# An antibody Fv against a Nocardia nuclear transport factor 2 family protein

Target sequence: MGAENYKQLMQTVFAELAQGRPARLFEIMADDCRWTVIGTTPWSGHHAGRQAIDDFVEMVDRRFTGRITSTADRFIAEGEYVVVQFHGHATTTEGRPYNNTYCWVCRLIDGKLRQITEYADTQLAMTTLFSS

Starting Fv, with heavy (HC) and light (LC) chains each numbered sequentially: VH: DVQLQESGPSLVKPSQTLSLTCSVTGDSIALNRVSWIRKFPGNRLEYMGFVKYNGYKYYNPSLKSRISITRDTSKNQYYLDLNSVTTEDTATYYCANNLFEYWGQGTLVTVSA VL: DIVLTQSPATLSVTPGNSVSLSCRASQSIYNLLHWYQQKSHESPRLLIKYGNRLESGIPSRFSGSGSGTDFTLSINSVETEDFGMYFCQQDFKIPFTFGGGTKLEIK

All structures and effects on binding described here came from computation, not experiment.

## CDR-H3 and the edges of the interface

The first candidate combined HC I29S in CDR-H1 with LC N52D in CDR-L2 and was predicted to be neutral. Neither side chain at HC 29 made a lasting target contact, and LC D52 hydrogen-bonded to target S132 just as the similarly shaped asparagine had. The starting design remained the running best.

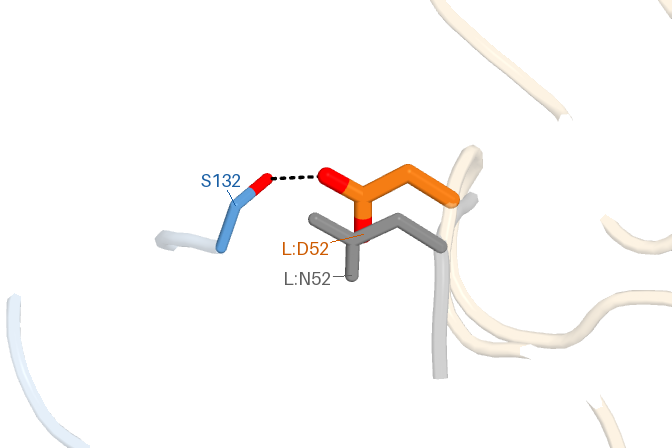
LC N52D beside target S132, with the old side chain gray, the new one orange and target residues blue. Each close-up shows one of several predicted models, with close polar atoms joined by dashes; only those that persist from model to model count as bonds in the text.

HC L99Y in CDR-H3, paired with the framework change LC K49W, was predicted to be strongly deleterious and was dropped. HC L99 had rested against target T93, while LC K49 had formed a salt bridge with target E94. The candidate could not be placed reliably. Lost charge pairing or the added aromatic bulk may have been responsible.

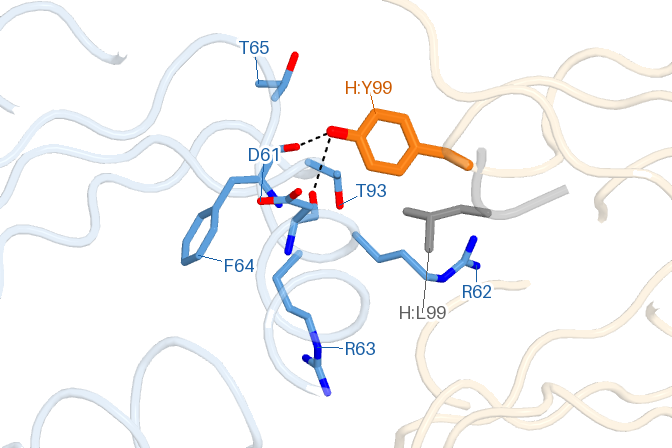
HC L99Y with target D61 to T65 and T93.

With HC N98Y and HC L99P, both in CDR-H3, predicted affinity increased, giving a new running best. HC N98 had only grazed target R62, whereas tyrosine packed against it, a pairing that suits arginine's flat, charged end. Proline gave up most of the contact with target T93.

The binder also shifted. HC N32 gained a hydrogen bond to the target F64 backbone, HC R33 a salt bridge with target D61, and LC Y30 contact with target T41, while CDR-H2 lost contacts with target D54 and E58. Neither change could be credited alone.

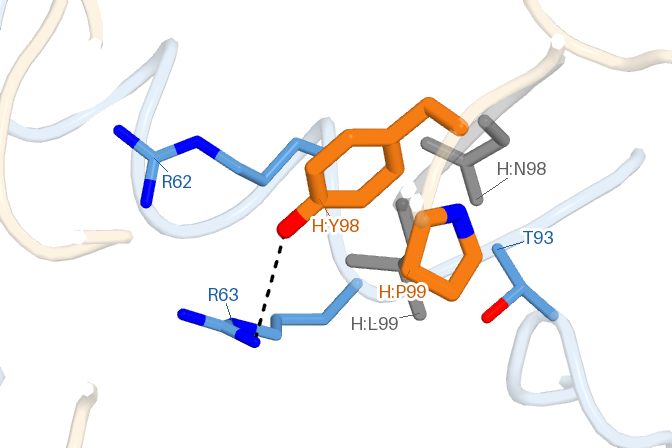
HC N98Y and HC L99P with target R62, R63 and T93, the old binder superimposed on the new pose.

## The light-chain loops

Combining LC N31F in CDR-L1 with LC D91Y and LC F96R in CDR-L3 was computed to be highly unfavorable, so none was kept. LC N31 had hydrogen-bonded to the target F130 backbone, LC D91 had formed salt bridges with target R62 and R63, and LC F96 had packed on R62. No dependable pose emerged. Removing an acid and adding a base beside these arginines plausibly contributed.

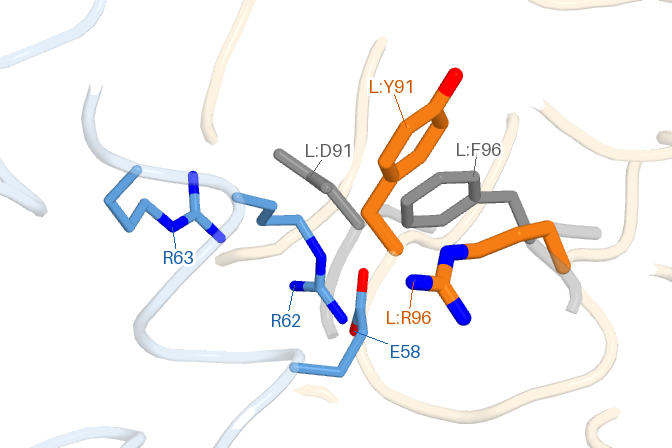
LC D91Y and LC F96R overlaid on the earlier pose, near target E58, R62 and R63.

The predicted effect of HC Y53N in CDR-H2, with LC F92Y and LC I94V in CDR-L3, was negative, and the running best stood. HC 53 lost a marginal contact with target G66. LC 92 still packed on target P42 and M59, and LC 94 on target E58. Such similar contacts left the decline unexplained.

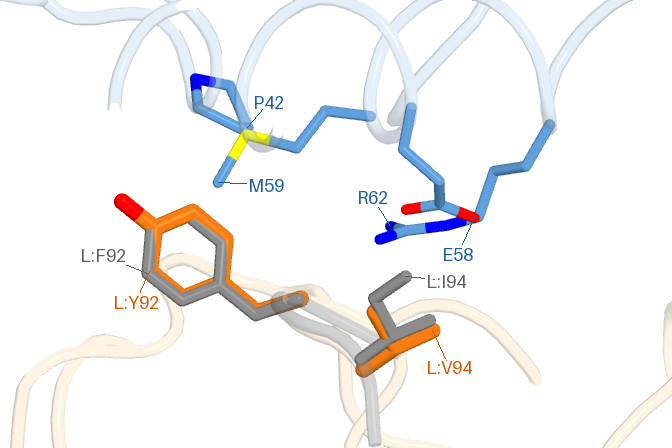
LC F92Y and LC I94V with target P42, E58, M59 and R62.

LC Y50L in CDR-L2 was predicted to be helpful and was carried forward. The tyrosine had been hydrogen-bonding to target R63; leucine instead lay against target F130. A compact hydrocarbon side chain beside that nonpolar ring apparently offered more than the polar contact it replaced.

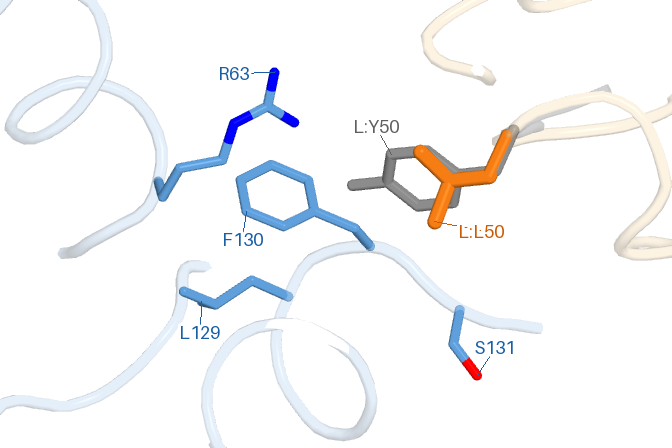
LC Y50L with target R63, L129, F130 and S131.

LC Y30F in CDR-L1 was predicted to be harmless but brought no gain, so tyrosine stayed. Both rings packed on target T41 and P42, suggesting that the hydroxyl contributed little.

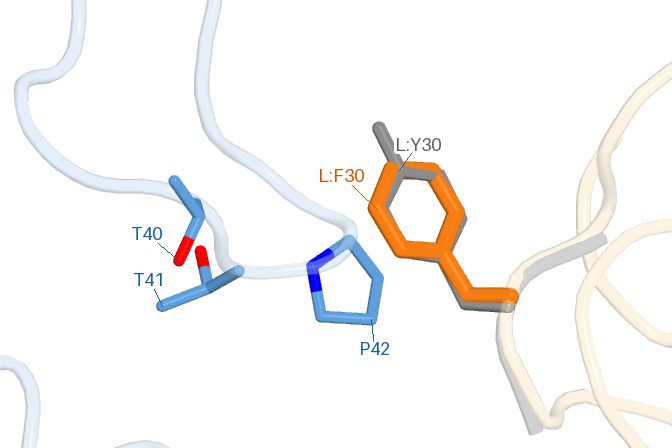
LC Y30F beside target T40, T41 and P42.

Predicted affinity decreased sharply with LC L32T in CDR-L1 and LC K49I in the framework, and both were discarded. LC L32 had spanned target P42 and F130, a nonpolar surface probably less suited to small, polar threonine. Isoleucine could not replace the lysine's salt bridge with target E94. With no trustworthy pose, either loss remained a possible cause.

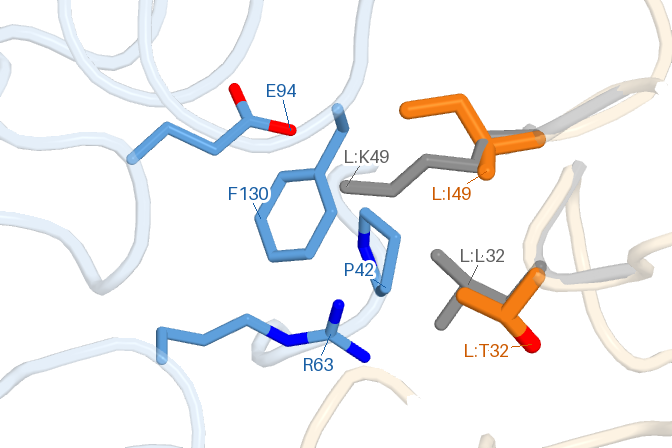
LC L32T and LC K49I overlaid on the earlier pose, with target P42, R63, E94 and F130.

## The target helix around R62

A candidate carrying HC N32K in CDR-H1, HC Y56F in CDR-H2 and LC K93G in CDR-L3 was computed to be unfavorable and was set aside. HC K32 kept the hydrogen bond to the target F64 backbone and added a salt bridge with target D61. HC 56 had no stable contact either way. Glycine at LC 93 gave up packing on target M59, and LC L50 lost target F130. The lost packing may have outweighed the new charge pair.

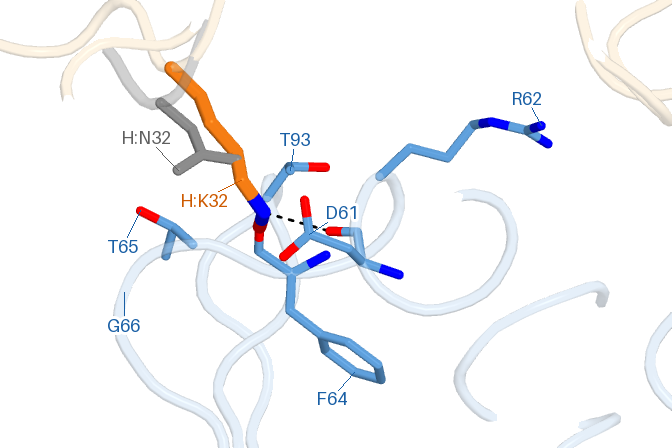
HC N32K among target D61, R62, F64, T65, G66 and T93.

HC F50N and HC Y53F in CDR-H2, together with HC Y98H, were predicted to be very harmful and were not retained. HC N50 hydrogen-bonded to target E58, which phenylalanine had only brushed, and HC 53 lost its faint contact with target G66. HC H98 still packed on target R62 and hydrogen-bonded to its backbone. However, the binder moved, separating LC L32 from target P42, LC K49 from E94 and LC L50 from F130. The new contacts apparently did not compensate.

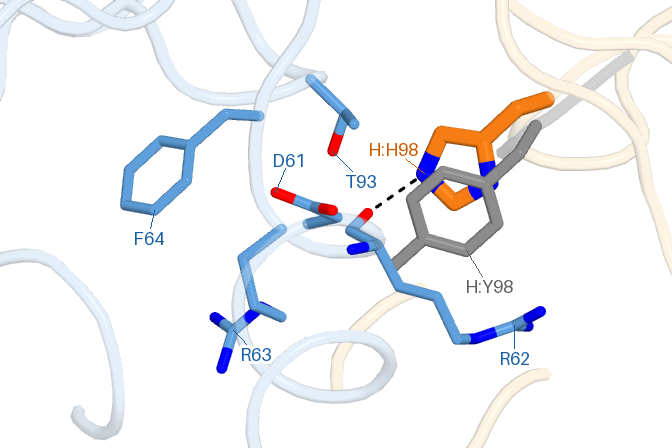
HC Y98H with target D61 to F64 and T93, the old binder superimposed on the new pose.

For LC L32V, LC R53K in CDR-L2 and LC D91K, the predicted effect was strongly negative, leaving the running best in place. Valine shortened the side chain that had covered target P42 and F130. Lysine preserved the charge with which LC R53 had engaged target E94, but at LC 91 it reversed the charge facing target R62 and R63. Repulsion there was a likely cause, although the pose was too uncertain to show it.

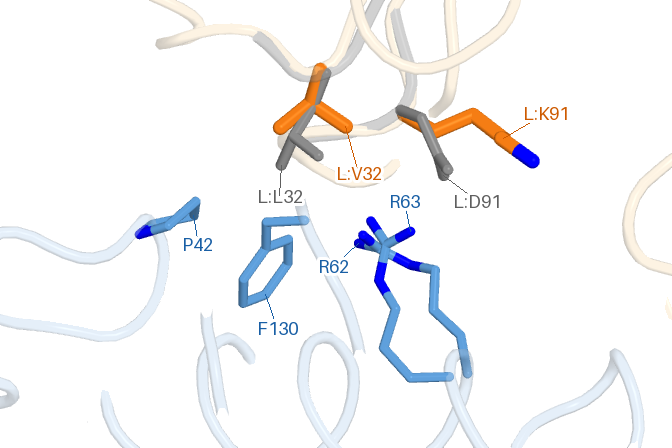
LC L32V and LC D91K overlaid on the earlier pose, with target P42, R62, R63 and F130.

HC Y98Q alone was predicted to be highly deleterious, so tyrosine remained. Glutamine replaced packing on target R62 with a hydrogen bond, and the pose shifted. Despite some new packing elsewhere, HC R33 lost its salt bridge with target D61, LC L32 left target P42, and LC L50 left target F130. This single change suggested that the tyrosine ring helped position both chains.

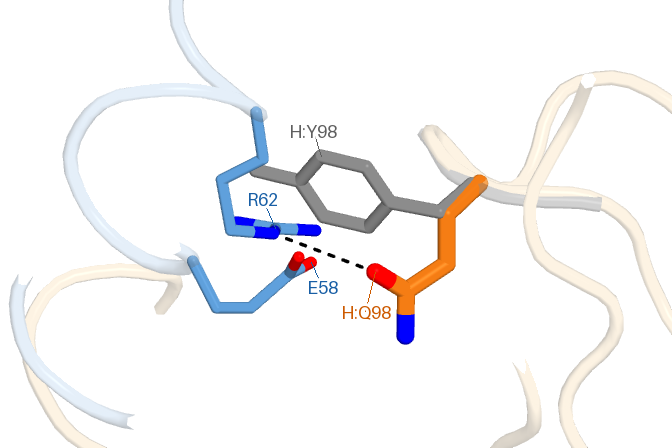
HC Y98Q with target E58 and R62, the old binder superimposed on the new pose.

HC N32Y was predicted to be neutral and was not adopted. Asparagine had hydrogen-bonded to the target F64 backbone and packed on T65. Tyrosine hydrogen-bonded to target D61 instead and lay against F64 and T65, seemingly an even exchange.

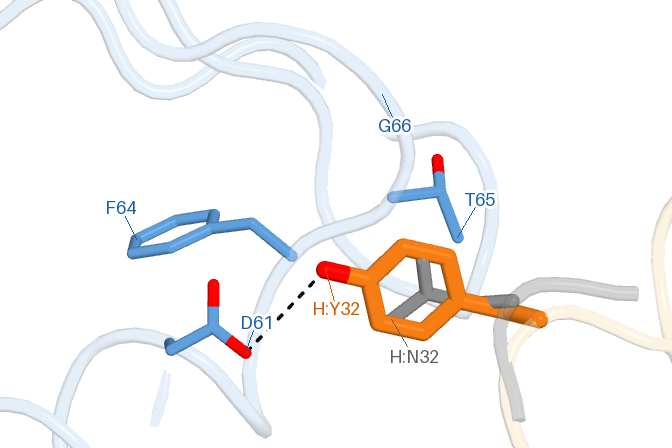
HC N32Y with target D61, F64, T65 and G66.

HC Y58R in CDR-H2, combined with LC Y30F and LC F96L, was predicted to be beneficial and became the running best. HC Y58 had made no lasting contact, whereas the long, cationic arginine formed a salt bridge with target D55 and a hydrogen bond to the D54 backbone. LC F30 stayed on target T41 and P42, and LC L96 on R62. HC R33, F50 and K52 gained contacts with target E58 or D61, while HC N32 lost its bond to F64. Since LC Y30F had been neutral alone, the arginine's charge pairing was an appealing explanation, but it was never isolated.

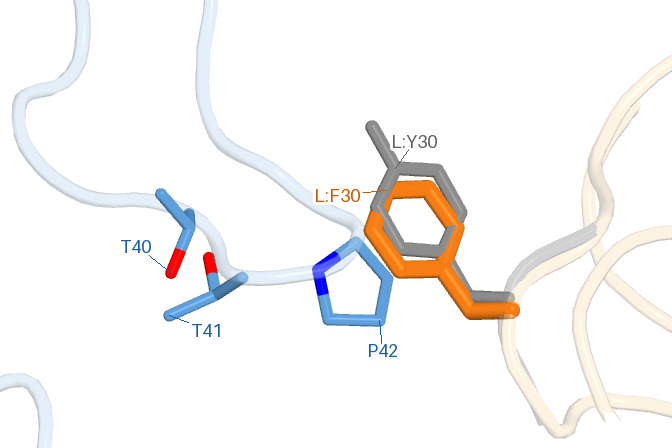
LC Y30F against target T40, T41 and P42.

## What the target wants from a binder

The overall best design carried HC Y58R, N98Y and L99P with LC Y30F, Y50L and F96L. Its modelled interface was confident, and its predicted affinity was far above that of the starting design.

Its sequences were: VH: DVQLQESGPSLVKPSQTLSLTCSVTGDSIALNRVSWIRKFPGNRLEYMGFVKYNGYKRYNPSLKSRISITRDTSKNQYYLDLNSVTTEDTATYYCANYPFEYWGQGTLVTVSA VL: DIVLTQSPATLSVTPGNSVSLSCRASQSIFNLLHWYQQKSHESPRLLIKLGNRLESGIPSRFSGSGSGTDFTLSINSVETEDFGMYFCQQDFKIPLTFGGGTKLEIK

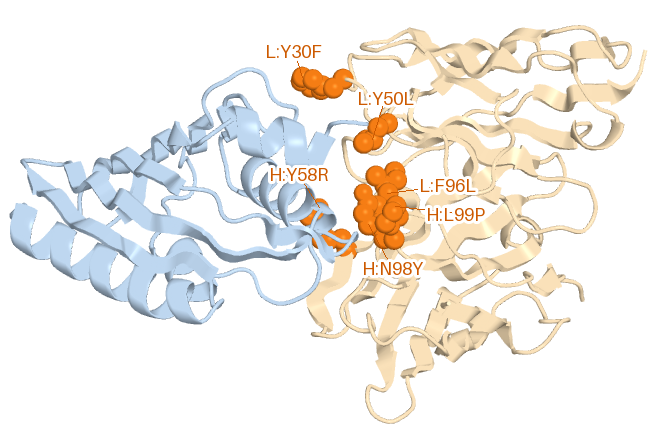
The final complex, with the target pale blue, the binder pale orange and changed side chains as orange spheres.

The predictions favored a binder centered on target R62 and R63, with tyrosine at HC 98, an acid at LC 91 and a nonpolar side chain at LC 96. Basic residues at HC 33, 52 and 58 complemented target E58, D61 and D55, while those at LC 49 and 53 paired with target E94.

Target T41, P42, M59 and F130 suited nonpolar packing, supplied by rings at LC 30 and 92, leucine at LC 32 and the lysine stem at LC 93. Leucine was also preferred to tyrosine at LC 50, although its F130 contact was not evident in the final model.

The clearest change to avoid was replacing HC Y98 with glutamine. Removing the charge at LC 49 or 91, or shrinking LC L32, also accompanied large predicted losses, though always alongside other changes. Extra hydrogen bonds were not enough in candidates that gave up established packing.